Editing a minibinder against a Bacteroides transcriptional regulator

The target is a transcriptional regulator from Bacteroides, or possibly one domain of it.

Target sequence: MDAIILQENIEGLLSLVRMLLPGGGSAGCVYLDDLSALQRSIHEKINDLYSQRGETPEQDATLCLAILQGYNVSMYANPEDEERKQAVLTRSLSLLDVLPPSLLKQQLSAVCHGMQELCEIN

Starting binder sequence: SERKKVEEEEARIKRTLEEIKKAKTSKELLKILKESGVNAIPLRIAVKKDKEISKPLKNLIIYLLANQ

Folding the sequences together gives this model.
């Protein structure tokens, strides 16, 4: 996928995820009857993107961040999603080793750390 | 007493679960979680164990509580 198109798709995934987060947007109000449909849309975008790679470590980290946050708000309990989530988490940890200090690195580190704690509790 | 504090927290958690089940929008849900006054970890455990809350909603609530 072209890097410009990939970036647009990453931002599209993030815009859906932000509808479910506190402070994610003043317009973020979803009827809970529609929650499953929104989570399905997030899951479909993850499926389109999980095999892609960013052209730079920064774009690849943004992609991984979007996918992990997408899983956090839309989690499906099936073996394929768990395998993909773990693969992206492993990839994210490797990216943290090469990313320079930045807000992006802080965000990815926080998501990875939070997901490792949740996995250990479950 | 310590026993009384535990009973009050359990009652508050139970009321919060009932409010969650009545919520119709994400905005209402976020307000309930923010204003509940219960500890995030006990509430998260109670949500996970509840049999009436849908799995999609459980997953969202558990994530939101972990990020307060």
């Amino acid at each position: 996928m072209d890097a410009i198109i990939l970036q647009e798709n990453i931002e599209g995934l993030l815009s859906l995820v932000r509808m479910l987060l506190p402070g994610g947007g003043s317009a973020g109000c979803v009827y809970l009857d529609d929650l499953s449909a929104l989570q399905r849309s997030i899951h479909e975008k993850i499926n389109d993107l999980y095999s892609q790679r960013g052209e730079t470590p920064e774009q690849d980290a943004t992609l991984c961040l979007a996918i992990l946050q997408g899983y956090n708000v839309s989690m499906y309990a099936n073996p394929e999603d768990e395998e993909r989530k773990q693969a992206v988490l492993t990839r994210s940890l490797s990216l943290l080793d090469v990313l320079p200090p930045s807000l992006l690195k802080q965000q990815l580190s926080a998501v990875c750390h939070g997901m490792q704690e949740l996995c250990e509790i479950n | 007493s310590e026993r009384k504090k535990v009973e009050e927290e359990e009652a508050r958690i139970k009321r919060t679960l009932e409010e969650i089940k009545k919520a119709k929008t994400s905005k209402e849900l976020l307000k309930i979680l923010k204003e509940s006054g219960v500890n995030a970890i006990p509430l998260r455990i109670a949500v996970k164990k509840d049999k009436e809350i849908s799995k999609p909603l459980k997953n969202l609530i558990i994530y939101l509580l972990a990020n307060q």

All structures and effects on binding described here come from computation, not experiment.

The first candidate changed binder alanine 23 to isoleucine and lysine 24 to glutamate. Against the running best, at this point the starting design, it was predicted to lose on affinity. Both residues sat in a loop. Ile23 packed against target Leu32, which alanine had only grazed, and Glu24 kept the backbone hydrogen bond to that leucine. These contacts did not explain the loss.

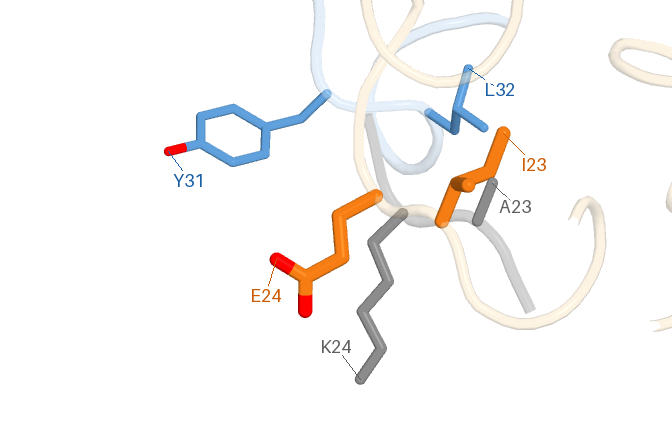
Lysine 24 to glutamate and alanine 23 to isoleucine near target Tyr31 and Leu32, with old side chains gray, new ones orange and target residues blue. These views use one predicted model apiece and draw its polar contacts as dashes; some don't hold up in repeat predictions, and the text doesn't count them.

The next candidate changed lysine 24 to leucine alone. The calculation suggested poorer binding to the target. The backbone bond to target Leu32 survived, and binder Pro56 even gained a contact with target Ser36. Since this position bonded through its main chain, a hydrophobic side chain may have had little to offer, though the contacts did not show why lysine fared better.

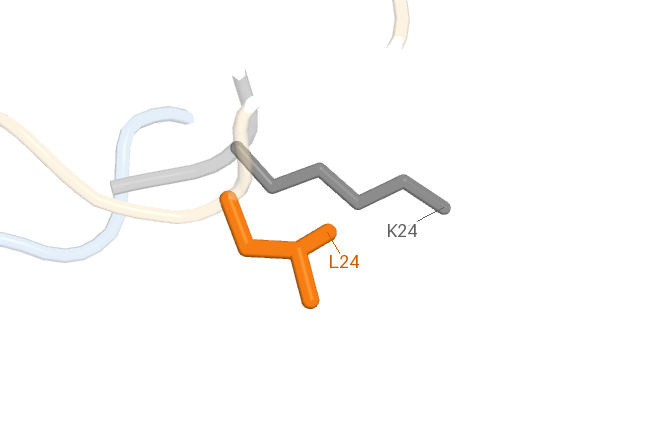
Lysine 24 to leucine, with no target residue close enough to be drawn.

Serine 26 to threonine, in the binder's second helix, was paired with proline 56 to serine, in its fourth. Versus the running best, this variant was predicted to be the stronger binder. Thr26 kept serine's packing and hydrogen bonds with target Val30 and added a bond to the backbone of target Gly28. Ser56 preserved the contact with target Leu35 and the backbone bond to target Gln39, while also touching target Ser36 and forming a second bond to Gln39, a polar partner well suited to a hydroxyl. Either edit could have supplied the gain, and both were carried forward.

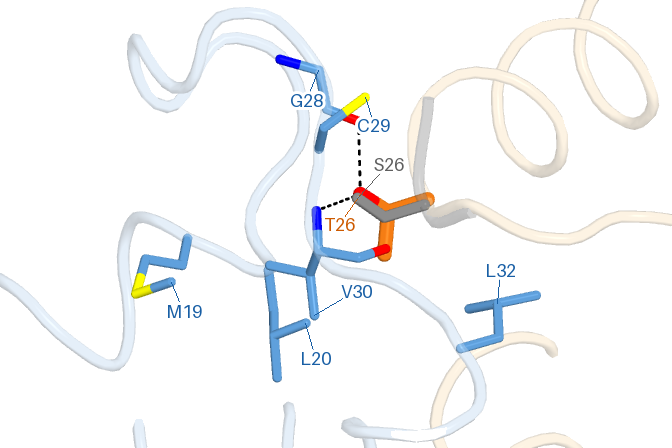
Serine 26 to threonine, with target Met19, Leu20, Gly28, Cys29, Val30 and Leu32.

Alanine 23 to isoleucine then returned, alongside leucine 57 to tyrosine in the fourth helix. Against the running best, the variant lost on predicted affinity. Ile23 again packed on target Leu32, and Tyr57 touched target Leu32 and Leu35 as leucine had. Next door, binder Ser56 gained a hydrogen bond to target Ser36 but lost its contact with Leu35. The bulky ring may have disturbed the local fit, although Ile23 could also have been responsible.

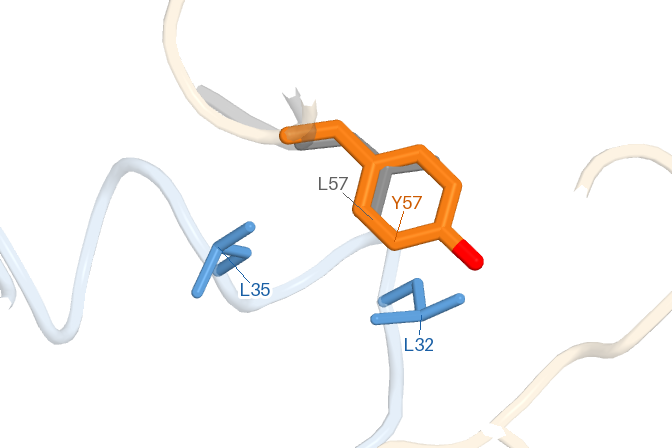
Leucine 57 to tyrosine, with target Leu32 and Leu35.

Leucine 64 to proline and alanine 66 to lysine both altered the fourth helix. Modelling suggested much poorer binding, and no reliable bound arrangement emerged. Leu64 had rested on target Pro22, and Ala66 on target Leu118. Proline lacks the amide hydrogen that a helix needs, making it a plausible culprit, but the pair also placed a charge beside a hydrophobic target residue.

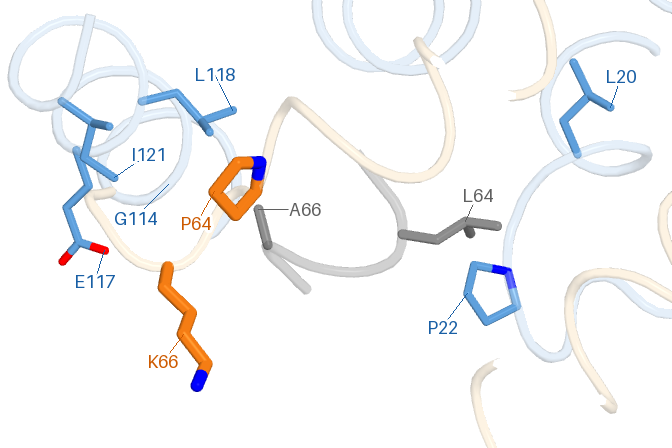
Leucine 64 to proline and alanine 66 to lysine, overlaid on the earlier design's pose, with target Leu20, Pro22, Gly114, Glu117, Leu118 and Ile121.

Another candidate combined serine 56 to glutamine with leucine 60 to isoleucine. Versus the running best, it was expected to be a far weaker binder, and its placement on the target was uncertain. Ser56 had bonded to target Gln39, while Leu60, one helical turn along, had packed on target Leu20 and Leu35. Glutamine may have been too long for the first site, or isoleucine, which branches close to the backbone, the wrong shape for the second.

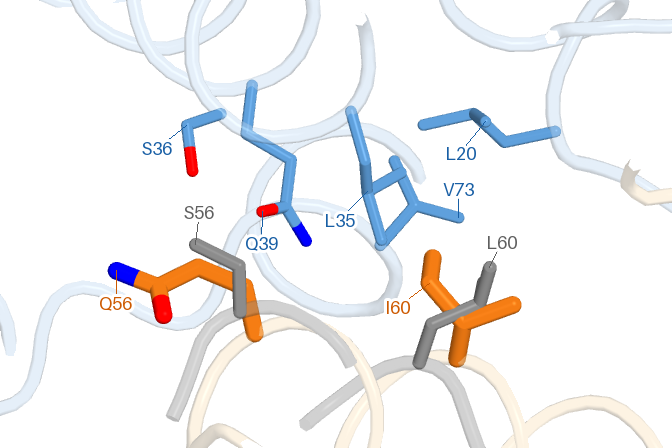
Serine 56 to glutamine and leucine 60 to isoleucine, with target Leu20, Leu35, Ser36, Gln39 and Val73.

Leucine 60 to tryptophan was tested by itself. Against the running best, it won on computed affinity. Trp60 kept the packing on target Leu20, exchanged target Leu35 for Val73, and formed a hydrogen bond to the backbone of Leu20. Binder Tyr63 meanwhile shifted its contact from target Leu21 to Pro22. Tryptophan offers a broad nonpolar ring with a hydrogen bond donor built in, which probably suited a hydrophobic site with an available backbone carbonyl. The edit was carried forward.

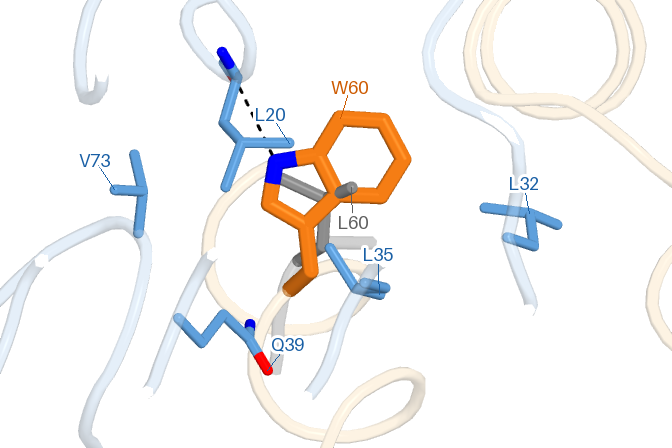
Leucine 60 to tryptophan, with target Leu20, Leu32, Leu35, Gln39 and Val73.

Alanine 66 to glutamine came next. The prediction suggested essentially unchanged binding. Gln66 lay against target Leu118 just as alanine had, so the longer polar side chain appeared to be tolerated without finding a new partner. Alanine stayed.

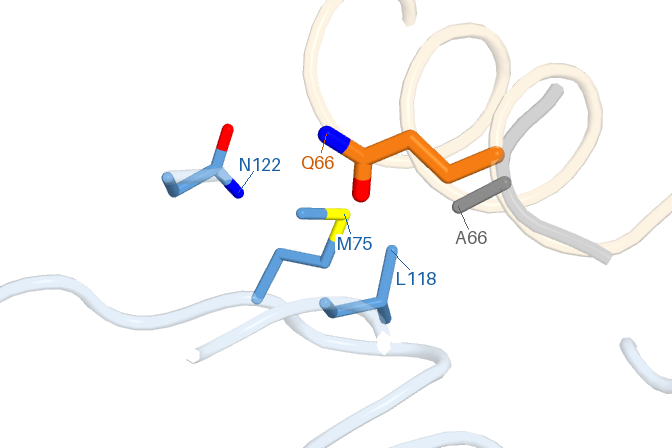
Alanine 66 to glutamine, with target Met75, Leu118 and Asn122.

Lysine 27 to glutamate, in the second helix, was combined with leucine 57 to isoleucine. Versus the running best, the variant was probably an equally good binder, according to the model. Glu27 packed on target Gly28 in place of lysine's backbone hydrogen bond to it. Ile57 kept target Leu32 but no longer reached Leu35. Unless their effects cancelled, both the charge reversal and the reshaped hydrophobic side chain were tolerated. Neither was kept.

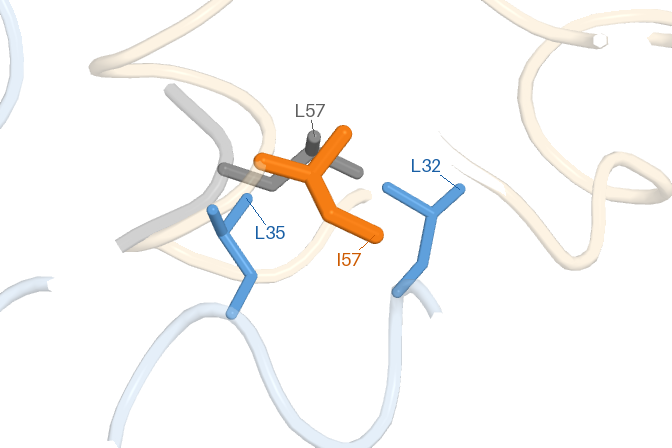
Leucine 57 to isoleucine, with target Leu32 and Leu35.

The following candidate changed leucine 30 to phenylalanine, also in the second helix. Against the running best, it was predicted to lose on affinity. Leucine had touched only target Pro22, whereas the ring also reached target Leu20 and Leu21, and binder Trp60 picked up target Leu32. However, binder Ser56 lost its packing on target Leu35 and its hydrogen bonding to target Gln39. The extra bulk may have shifted the binder, adding contact in one place at the cost of a more useful one elsewhere.

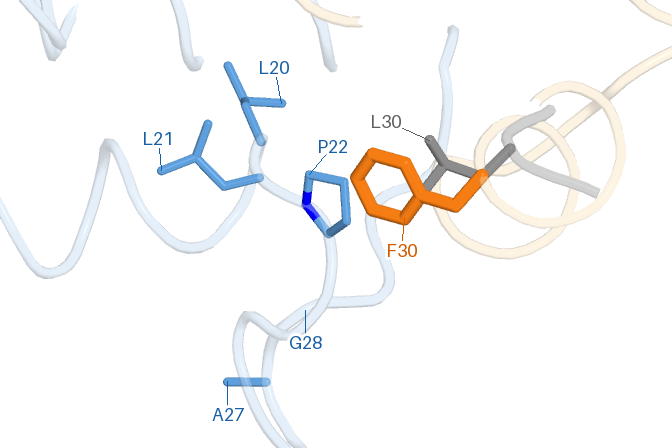
Leucine 30 to phenylalanine, with target Leu20, Leu21, Pro22, Ala27 and Gly28.

Arginine 44 to tyrosine, in the third helix, came with asparagine 59 to serine, in the fourth. Modelling suggested about the same binding to the target. Tyr44 packed on target Ile121, which arginine had only brushed, and hydrogen bonded to target Asn122. Where Asn59 had lightly touched target Ser74, Ser59 bonded to target Gln39 and packed on Met75. Binder Tyr63 also regained target Leu21. The added contacts brought no clear predicted benefit, and the running best stood.

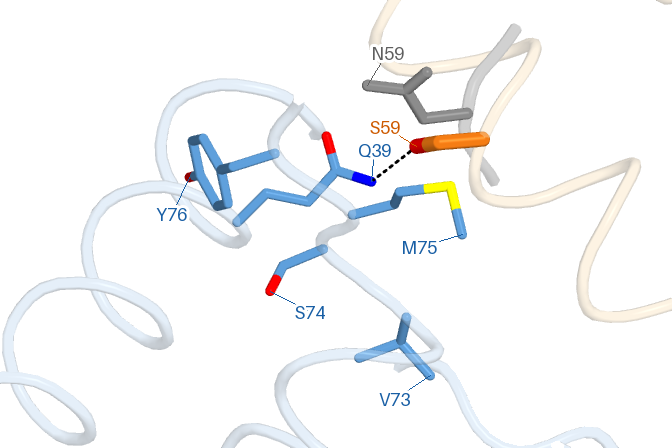
Asparagine 59 to serine, with target Gln39, Val73, Ser74, Met75 and Tyr76.

Threonine 26 to phenylalanine was tried with lysine 27 to leucine. Versus the running best, this was predicted to be a much weaker binder, with no dependable pose. The original residues had hydrogen bonded to the target backbone, Thr26 at Val30 and Lys27 at Gly28. Phenylalanine removed a hydroxyl and put a large ring where the chains ran close together, a likely source of trouble, though the leucine edit was not tested separately.

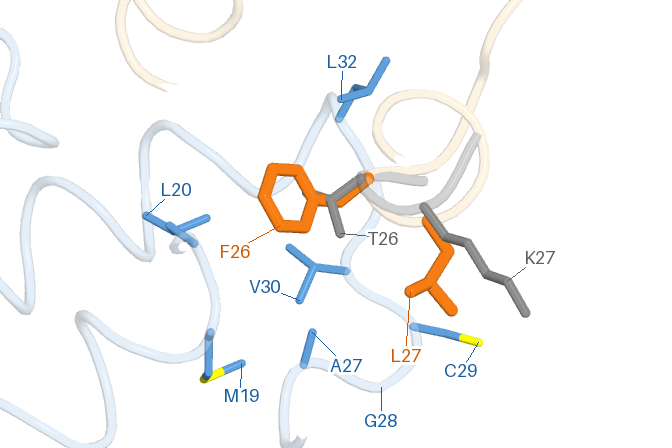
Threonine 26 to phenylalanine and lysine 27 to leucine, with target Met19, Leu20, Ala27, Gly28, Cys29, Val30 and Leu32.

A further candidate changed threonine 25 to serine and serine 56 to lysine. Against the running best, it lost heavily on predicted affinity and could not be placed with confidence. Thr25, in the loop, had made only light contact with target Val30, Tyr31 and Leu32, whereas Ser56 had packed on target Leu35 and Ser36 and bonded to Gln39. Like the Gln56 candidate, this one hinted that a long side chain fitted poorly at position 56, but each carried a second edit.

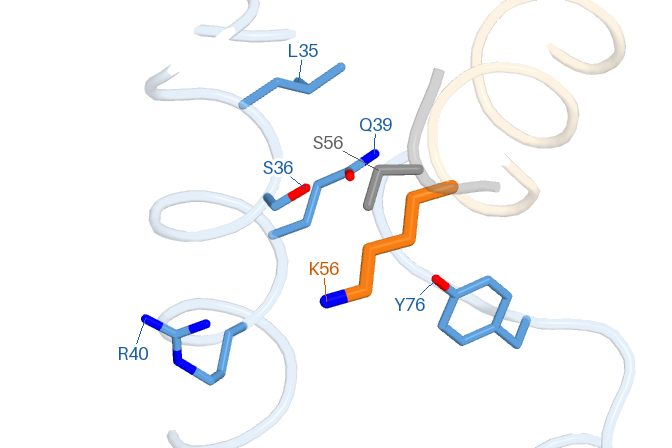
Serine 56 to lysine, with target Leu35, Ser36, Gln39, Arg40 and Tyr76.

Leucine 57 to lysine was then made alone. The calculation suggested far poorer binding. Lys57 still touched target Leu32 but lost Leu35. The isoleucine variant had lost the same contact with no net penalty, so the likelier cost was bringing a charged group into a hydrophobic patch.

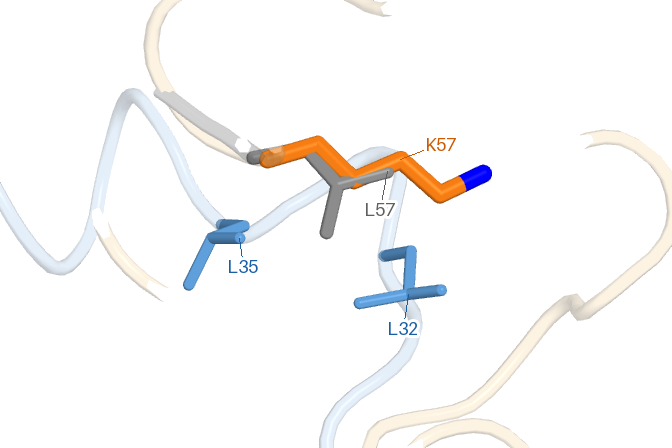
Leucine 57 to lysine, with target Leu32 and Leu35.

Leucine 57 to tyrosine reappeared, now with isoleucine 62 to valine in the same helix. Versus the running best, the variant was expected to bind much more weakly. Tyr57 retained target Leu32 and Leu35, and neither residue at position 62 touched the target consistently. Binder Ser56 gained a bond to target Ser36, and binder Tyr63 a contact with target Leu21. The contacts left the drop unexplained. Two losses involving Tyr57 cast suspicion on its size or polarity, though valine might have loosened the binder's own packing.

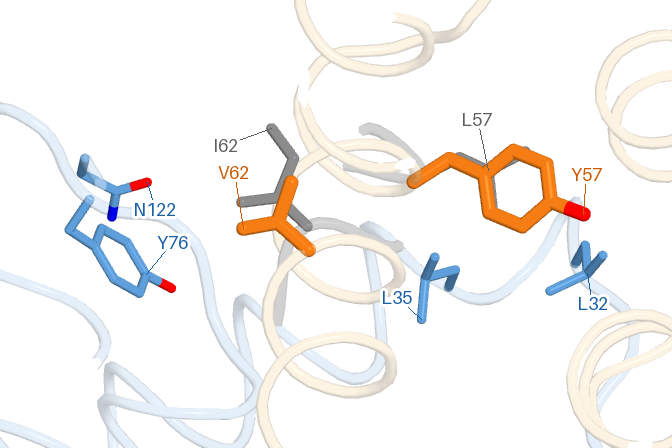
Leucine 57 to tyrosine and isoleucine 62 to valine, with target Leu32, Leu35, Tyr76 and Asn122.

Leucine 29 to isoleucine, in the second helix, was paired with tyrosine 63 to phenylalanine, in the fourth. Against the running best, this variant won on predicted affinity. Ile29 packed on target Leu32 as leucine had. Phe63 kept tyrosine's contacts with target Pro22, Asn72 and Val73 and added Leu21. Dropping the hydroxyl may have suited these largely nonpolar surroundings, but the two edits' contributions could not be separated. Both were kept.

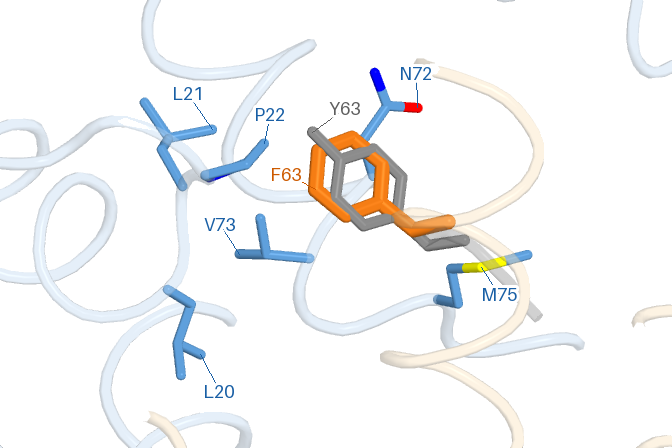
Tyrosine 63 to phenylalanine, with target Leu20, Leu21, Pro22, Asn72, Val73 and Met75.

That candidate was the best overall. It differed from the start by Thr26, Ile29, Ser56, Trp60 and Phe63, had a confidently modelled interface, and was predicted to bind far better than the starting design.

Final binder sequence: SERKKVEEEEARIKRTLEEIKKAKTTKEILKILKESGVNAIPLRIAVKKDKEISKSLKNWIIFLLANQ

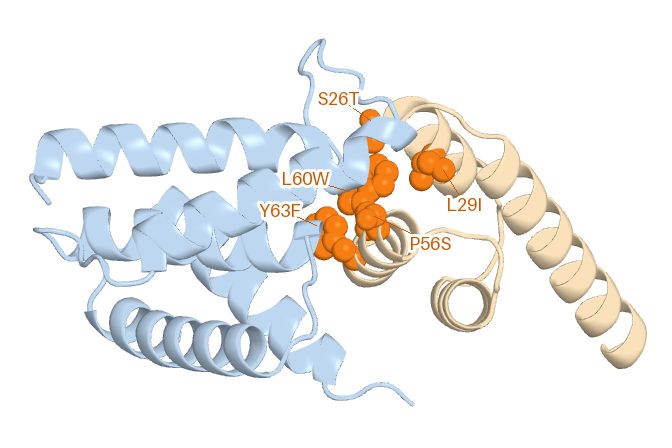
The final complex, with the target pale blue, the binder pale orange and the side chains that differ from the start as orange spheres.

Taken together, the predictions favored a hydrophobic face held in place by a few hydrogen bonds. On the binder's fourth helix, they favored tryptophan at 60, packing on target Leu20 and Val73 and bonding to the Leu20 backbone, with phenylalanine at 63 and leucine at 64 covering target Pro22. Aliphatic side chains at binder positions 29 and 57 suited target Leu32, and leucine was preferred to phenylalanine at 30. The favored design also had small hydroxyl side chains at binder positions 26 and 56, facing target Val30 and Gln39, and kept the backbone bond from binder Lys24 to target Leu32.

The clearest edits to avoid were lysine at binder position 57, phenylalanine at 30 and leucine at 24. Paired edits also argued, less directly, against tyrosine at 57, large side chains at 26 or 56, and proline at 64. Extra contacts alone often brought no predicted gain, and the edits that were kept added theirs while preserving the hydrogen bonding to target Val30 and Gln39.